Reading a nanobody interface on ParE, one mutant at a time

The surface that this nanobody covers is made of a helix, the loop that follows it, and part of a nearby strand with its adjoining loop. It mixes charged and hydrophobic side chains, and it belongs to the plasmid stabilization system protein ParE from Acidaminobacter. All the structures and binding effects described here are computed predictions, not measurements.

The target sequence is: MDNTFTIEYLPLAEEDIKTIFDYIRIDDPNTAVKILDQFDKKIDLLTNFPYMGAVPRDPYIAQMKYRFLVVETFLVFYVVMEELNKVEIRRVFNSKQKYDAFL

The starting nanobody is: QVQLQESGGGLVQPGGSLRLSCAASGSIPSNAYVGWYRQAPGKQREPVAISISVDNTAYAEPVKGRFTISRDNAQNKVYLQMNSLKPEDTAVYYCWLSREGEPGDSWGQGTQVTVSS

Structure prediction before any mutation:
Amino acid sequence: MDNTFTIEYLPLAEEDIKTIFDYIRIDDPNTAVKILDQFDKKIDLLTNFPYMGAVPRDPYIAQMKYRFLVVETFLVFYVVMEELNKVEIRRVFNSKQKYDAFL
Amino acid sequence: QVQLQESGGGLVQPGGSLRLSCAASGSIPSNAYVGWYRQAPGKQREPVAISISVDNTAYAEPVKGRFTISRDNAQNKVYLQMNSLKPEDTAVYYCWLSREGEPGDSWGQGTQVTVSS
Repeated sequence: MDNTFTIEYLPLAEEDIKTIFDYIRIDDPNTAVKILDQFDKKIDLLTNFPYMGAVPRDPYIAQMKYRFLVVETFLVFYVVMEELNKVEIRRVFNSKQKYDAFL
Repeated sequence: QVQLQESGGGLVQPGGSLRLSCAASGSIPSNAYVGWYRQAPGKQREPVAISISVDNTAYAEPVKGRFTISRDNAQNKVYLQMNSLKPEDTAVYYCWLSREGEPGDSWGQGTQVTVSS
């Protein structure tokens, strides 16, 4: 597979996902597991289609090559590193957060 | 389980065009992922195109600018318009559908596309 991308998570992205999981499982462990499965499934599509995510409207964030996936109410921010055949998962925020300051 | 059936494959000369069609046995949700993969003899199955929604598509690099995926959710069909075909596009083309929150993907049986003089 000549153009297949590898997926790497930044530590902050792993922490974001863990925080989301831990918050939800307090009241609803089954939903917490389902959301993790949805993250995994949608992020895995990036190995084949690294540019499937939306481009943010903010020109500064878009110029930094960020894209995002939507999973339920959450946004998965990532960048494509074509030279390395790598997709780097940078952060995961709730869509209601003011995330532009933290990218 | 949605069943998928491809049609429209065949033999075409280099530089020619084909339009593949994929019929689904049930409703295609507007937020379902649909796409096309292909497999050439002796090679692994590789991605071709994905439609995340009606207006949101992405393509594998070798086909960008030449292939266009589209979907008609009212008719439960997915299309792949293939232009400027090259011999390296020769493969069995598979329709694919994936629903968020459900296990497993649906695959068609494939349709042969052969690009040859």

Residues are numbered sequentially along each chain, not by an antibody scheme. Mutations are always in the binder, and target residues are labelled as such. Each mutant is built from the reference, meaning the best design so far, and compared with it. The starting nanobody is the first reference.

We begin in CDR3 with E100T+E102N. E100 only grazes target Q38, while E102 makes a backbone hydrogen bond to target K41. With this pair introduced, the predicted affinity of the binder for the target falls. The mutant cannot be placed reliably on the target, so there are no new contacts to read. Removing acidic side chains near a lysine-rich helix may be costly, but the two mutations cannot be judged separately.

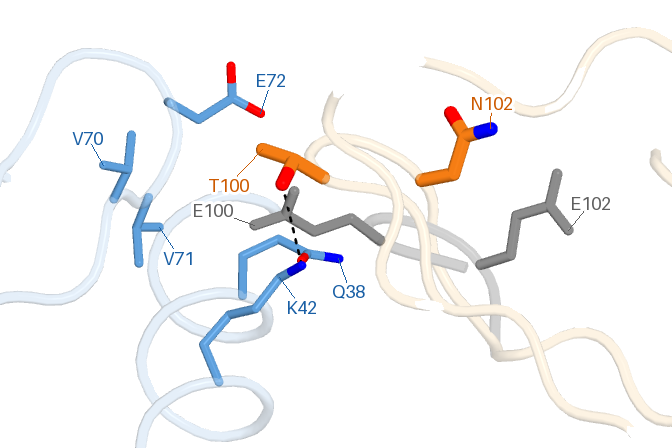
E100T+E102N is shown near target Q38, K42, V70, V71 and E72, with old side chains in gray, new ones in orange and target residues in blue. In every panel, a dashed line is a polar contact in that particular model; the text counts only contacts that most of the models share.

Y33F removes the hydroxyl from a CDR1 tyrosine that rests against target L45. For binding to the target, Y33F is predicted to be detrimental. Its bound arrangement is uncertain. Since phenylalanine keeps the ring, we can infer that the hydroxyl contributes something, although the contact with the leucine does not tell us what.

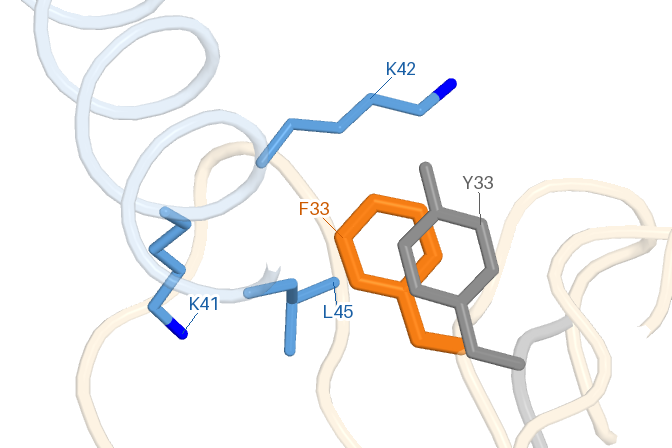
Y33F is shown with target K41, K42 and L45.

N56Y puts an aromatic ring in CDR2, where the asparagine just reaches target M52. With N56Y, the binder is expected to hold the target less firmly. No dependable model of the complex emerges, and so faint an original contact leaves the loss unexplained.

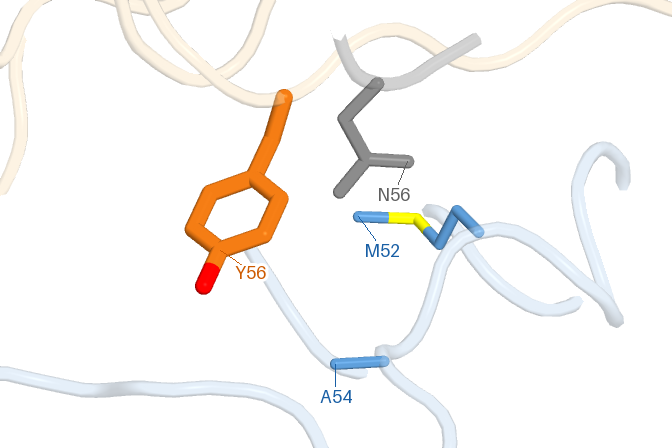
N56Y is shown with target M52 and A54.

Y33F+D105L revisits the tyrosine lying against target L45 and also replaces a CDR3 aspartate that brushes target K41. With both introduced, computed affinity falls sharply, and the binder's position is unresolved. The loss exceeds that of Y33F alone, which suggests that D105L adds a cost in this setting, perhaps by removing a negative charge near the lysine.

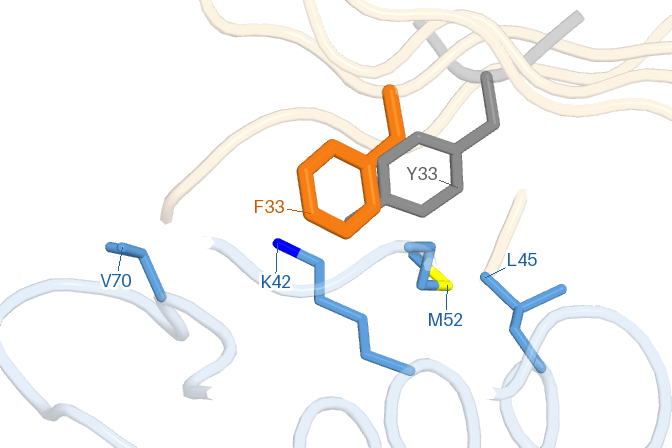
The Y33F mutation of Y33F+D105L is shown with target K42, L45, M52 and V70.

S98L+R99H changes neighbors in CDR3. S98 hydrogen bonds to target K41, and R99 makes a backbone hydrogen bond to the same lysine. For predicted binding, the pair is beneficial, and this mutant becomes the reference. L98 now lies against target K41 and K42, and H99 makes a backbone hydrogen bond to target Q38.

The whole binder also shifts. Y33 and I50 gain contact with target M52, and E61 with target N3, while Y37 loses its hydrogen bond to target N48 and A58 leaves target M52. A lysine carries its charge at the end of a hydrocarbon chain, so leucine plausibly finds a nonpolar surface along those chains. This comparison alone, however, cannot divide the credit between the mutations.

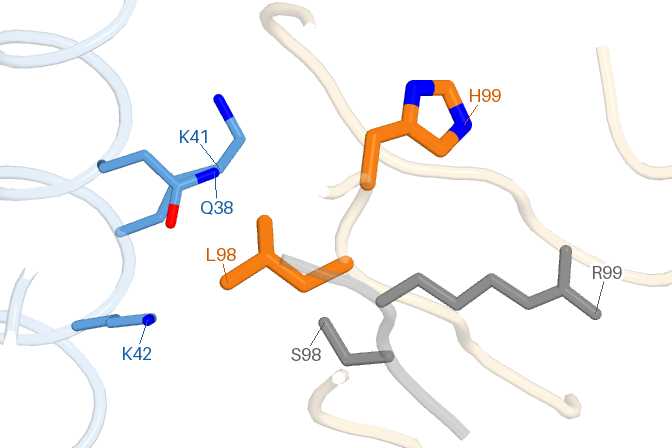
S98L+R99H is shown with target Q38, K41 and K42.

I50W+E102D enlarges a CDR2 side chain and shortens one in CDR3. In the new reference, I50 sits against target L45, F49 and M52, whereas E102 only skims target K34 and Q38. With these mutations, the binder is predicted to hold the target far less firmly. No trustworthy pose results. Tryptophan may be too bulky for a space that isoleucine already fills, though E102D could share the blame.

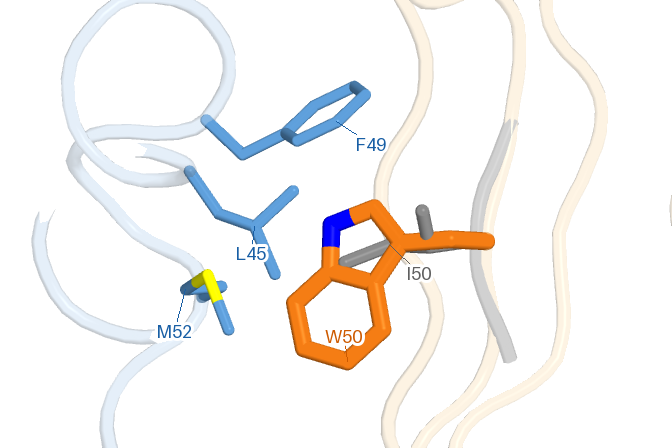
I50W, laid onto the reference pose, is shown with target L45, F49 and M52.

W96F puts a smaller aromatic ring at the base of CDR3, where the tryptophan has only a glancing contact with target L45. With W96F introduced, predicted affinity drops steeply. The mutant's placement is unclear, and that light contact hardly accounts for the size of the effect. One possibility is that tryptophan supports the shape of the loop.

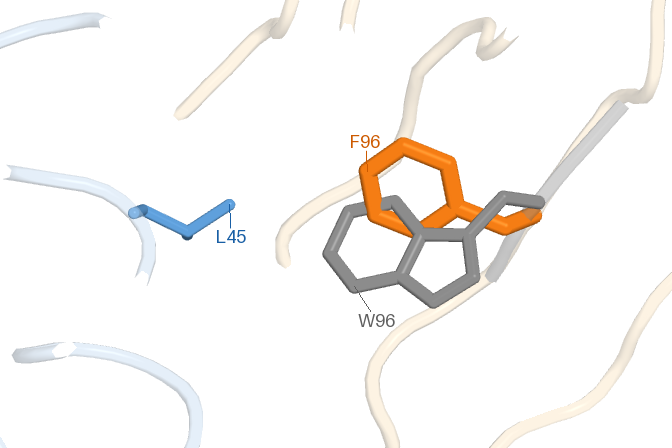
W96F is shown with target L45.

L98S+G101S restores serine where leucine lies along target K41 and K42, and adds a side chain to a CDR3 glycine at the edge of target K34. For modelled binding, the combination is strongly detrimental. It gives no reliable complex to inspect. Loss of the leucine's packing is a reasonable explanation, but replacing glycine may also restrict a backbone shape that the loop needs.

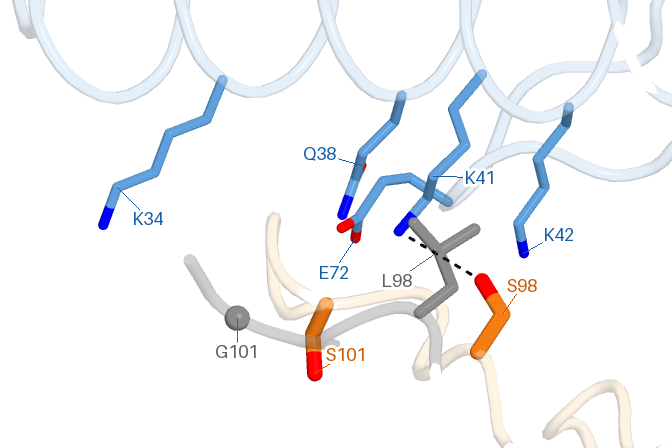
L98S+G101S is shown with target K34, Q38, K41, K42 and E72.

A58F replaces a small CDR2 side chain that, in the current reference, touches target F49. With A58F, the binder is predicted to hold the target more firmly, and the mutation is carried forward with S98L+R99H. F58 contacts both target F49 and M52, while I52 loses contact with target M52 and E61 with target N3. The ring probably covers this hydrophobic loop more fully than a methyl group can, enough to outweigh those losses.

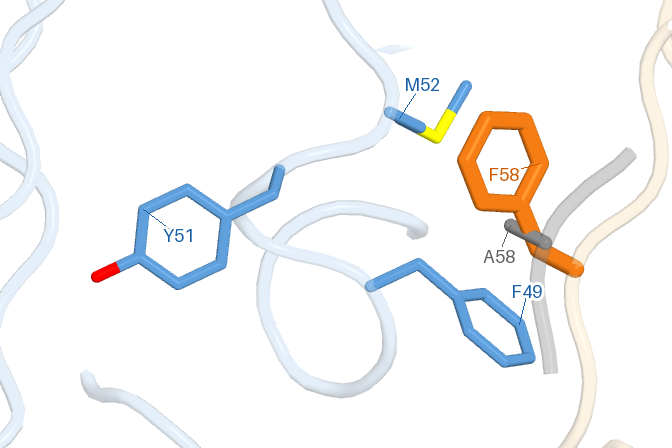
A58F is shown with target F49, Y51 and M52.

L98Q places a polar amide where leucine now rests against target Q38, K41 and K42. With L98Q introduced, computed affinity falls a long way. Q98 still lies against both lysines, and new backbone hydrogen bonds link G101 to target E72, E102 to target Q38, and G104 to target K41. These apparently do not make up for the leucine. Burying an amide means stripping water from it, which may be the price here; added hydrogen bonds need not mean a better design.

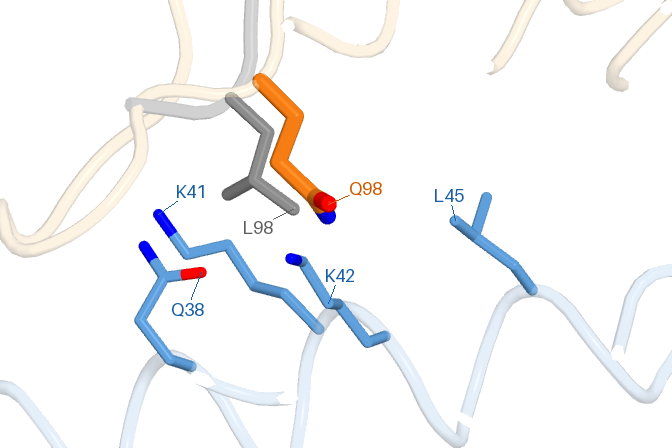
L98Q is shown with target Q38, K41, K42 and L45.

Y33K returns us to CDR1, where the tyrosine now contacts target K42, L45 and M52. For binding to the target, Y33K is predicted to be severely detrimental. The bound geometry is uncertain, but the mutation removes a broad ring and brings positive charge toward a lysine and hydrophobic side chains. Either change could hurt.

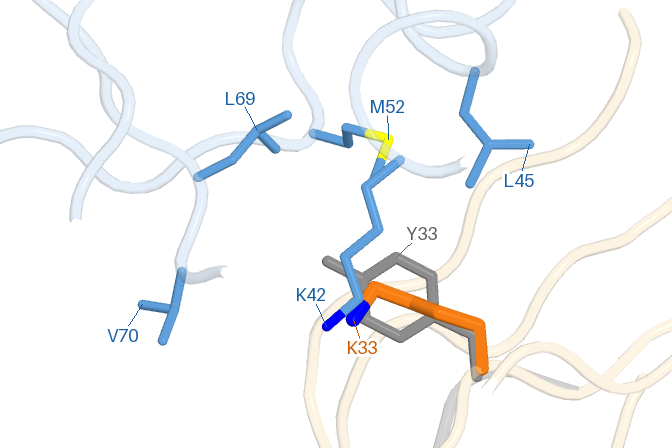
Y33K, laid onto the reference pose, is shown with target K42, L45, M52, L69 and V70.

F58W enlarges the CDR2 ring that covers target F49 and M52. With F58W, the binder is expected to hold the target much less firmly. It cannot be positioned with confidence. Taken together, alanine, phenylalanine and tryptophan suggest a site of limited size, which a single ring fills and an indole overcrowds.

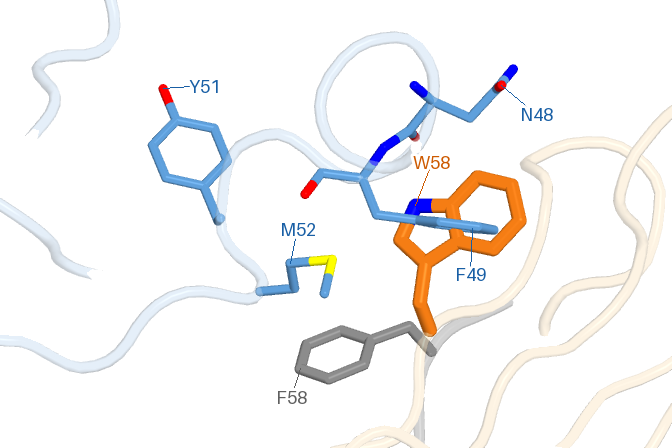
F58W, laid onto the reference pose, is shown with target N48, F49, Y51 and M52.

Y33M+G104D replaces the ring against target K42, L45 and M52, along with a CDR3 glycine that lightly meets target D37, Q38 and K41. With the pair introduced, predicted affinity falls sharply, and no clear binding mode emerges. Flexible methionine may be a poor substitute for a flat ring, and aspartate may strain the loop or repel target D37. We cannot separate these effects.

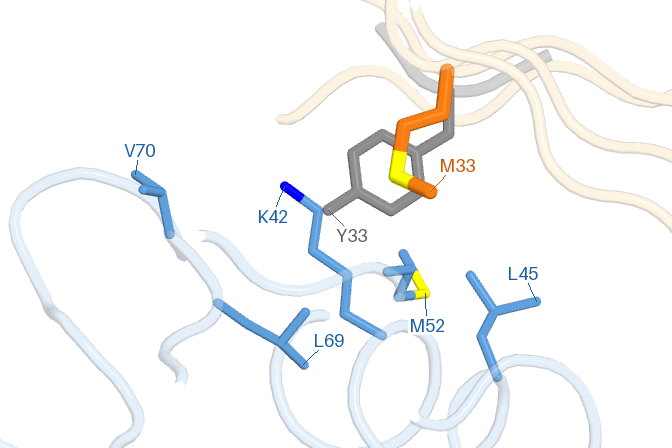
The Y33M mutation of Y33M+G104D is shown with target K42, L45, M52, L69 and V70.

L98W puts a large aromatic side chain in place of the leucine against target Q38, K41 and K42. For computed binding, L98W is strongly detrimental. W98 touches the same residues, and E100 gains contact with target K42. However, Y33 leaves target M52, W96 leaves target L45, and H99 loses its backbone hydrogen bond to target Q38. The extra bulk seems to disturb the neighbors, so size appears to matter here as well as nonpolar character.

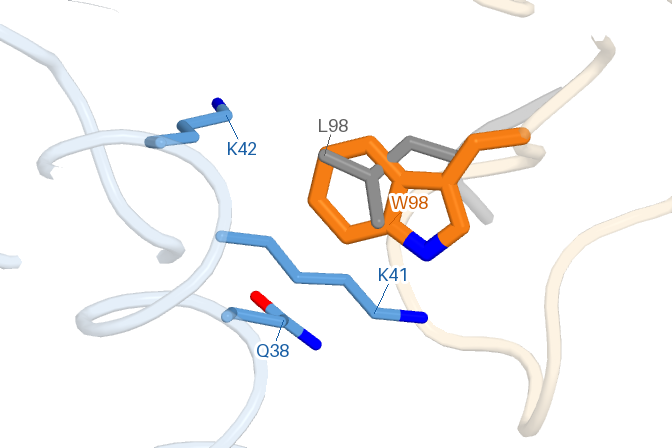
L98W is shown with target Q38, K41 and K42.

Y59L changes a CDR2 tyrosine that makes only marginal contact with target F49. With Y59L, the binder is predicted to hold the target about as firmly, and the reference stays as it is. L59 is similarly peripheral, while I50 gains some packing against target L45. Unlike its neighbor at 58, this side chain probably carries little of the interface.

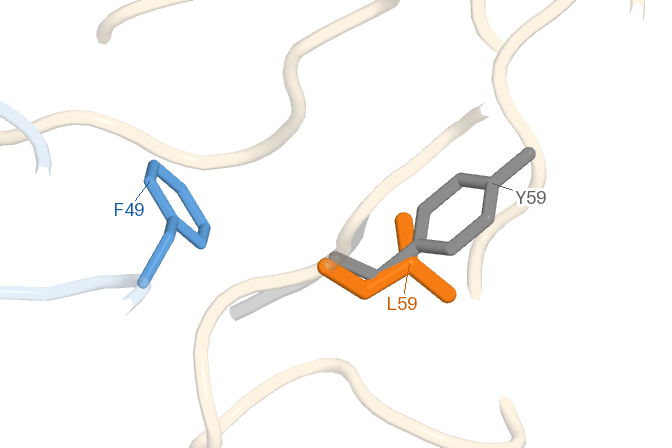
Y59L is shown with target F49.

H99N alters the CDR3 residue that makes a backbone hydrogen bond to target Q38. With H99N introduced, predicted affinity rises, and this mutant becomes the reference. N99 keeps the same bond, so the contacts do not explain the gain. The smaller side chain may suit the local loop conformation, but that is conjecture.

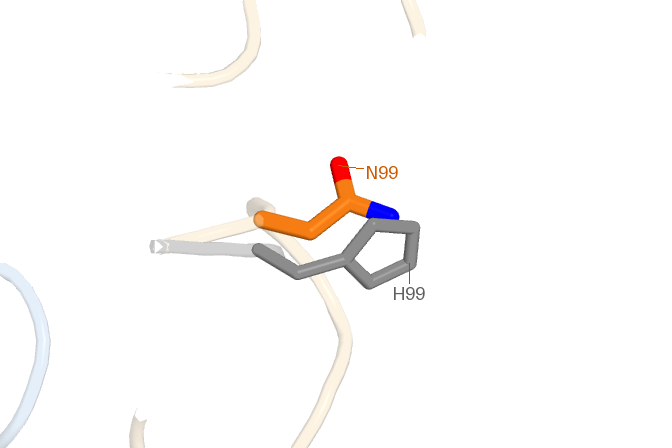
H99N is shown with no target residue close enough to be drawn.

I50M exchanges a branched CDR2 side chain, here against target L45 and F49, for a longer and more flexible one. For binding to the target, I50M is predicted to be detrimental. M50 keeps those contacts and also reaches target M52, but W96 loses its packing against target L45. Compact isoleucine may fit better among its neighbors, a reading consistent with the earlier mutant containing I50W.

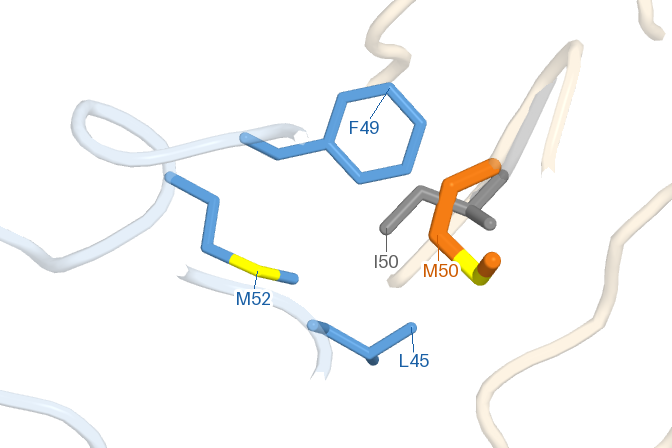
I50M is shown with target L45, F49 and M52.

Y33W+Y59F changes two tyrosines, the first against target K42, L45 and M52 and the second just grazing target F49. With this pair, the binder is expected to hold the target about as firmly, so the reference is unchanged. Both new residues keep the old contacts, and framework P47 gains contact with target L45. Tryptophan, like tyrosine, combines a broad ring with a hydrogen bond donor, which may explain why it seems tolerated where phenylalanine is not. Y33W is not tested alone, however, so offsetting effects remain possible.

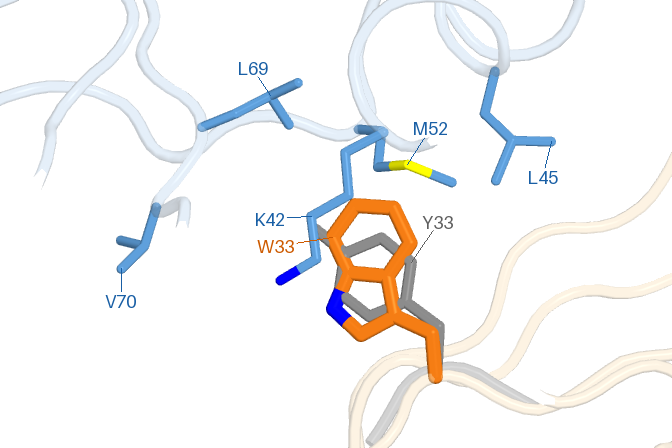
The Y33W mutation of Y33W+Y59F is shown with target K42, L45, M52, L69 and V70.

The best design overall is A58F+S98L+R99N relative to the start, with position 99 having passed through histidine. It is predicted to bind far better than the starting nanobody, and its interface is modelled with confidence.

Its sequence is: QVQLQESGGGLVQPGGSLRLSCAASGSIPSNAYVGWYRQAPGKQREPVAISISVDNTFYAEPVKGRFTISRDNAQNKVYLQMNSLKPEDTAVYYCWLLNEGEPGDSWGQGTQVTVSS

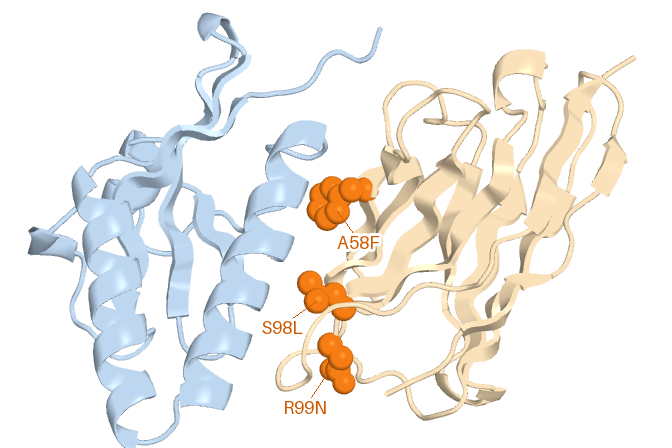
The whole final complex is shown with the target in pale blue, the binder in pale orange and the side chains that differ from the start as orange spheres.

What does this surface want from a binder? The predictions favor closely fitted hydrophobic cover over target L45, F49 and M52: phenylalanine at 58, isoleucine at 50, tryptophan at 96, and tyrosine, or possibly tryptophan, at 33. Framework P47 extends this cover across target N48 and F49, while position 59 tolerates the substitutions tried.

Along the helix, they favor leucine at 98 against target Q38, K41 and K42, and asparagine at 99, with its backbone hydrogen bond to target Q38. Further contacts surround these in the final model. G104 makes a backbone hydrogen bond to target D37, and D105 lies against target K41. E100 forms a salt bridge with target K42 and a hydrogen bond to the backbone of target E72, despite sitting close to that residue's like charge. Keeping these three binder residues looks sensible, although each is changed only alongside another mutation.

The predictions argue against glutamine at 98, against phenylalanine or a nonaromatic side chain at 33, against methionine at 50, and against shrinking the ring at 96. They also argue against excess bulk, in the form of tryptophan at 58, at 98 and probably at 50. On this surface they favor side chains of matching size and shape over those that merely add contacts.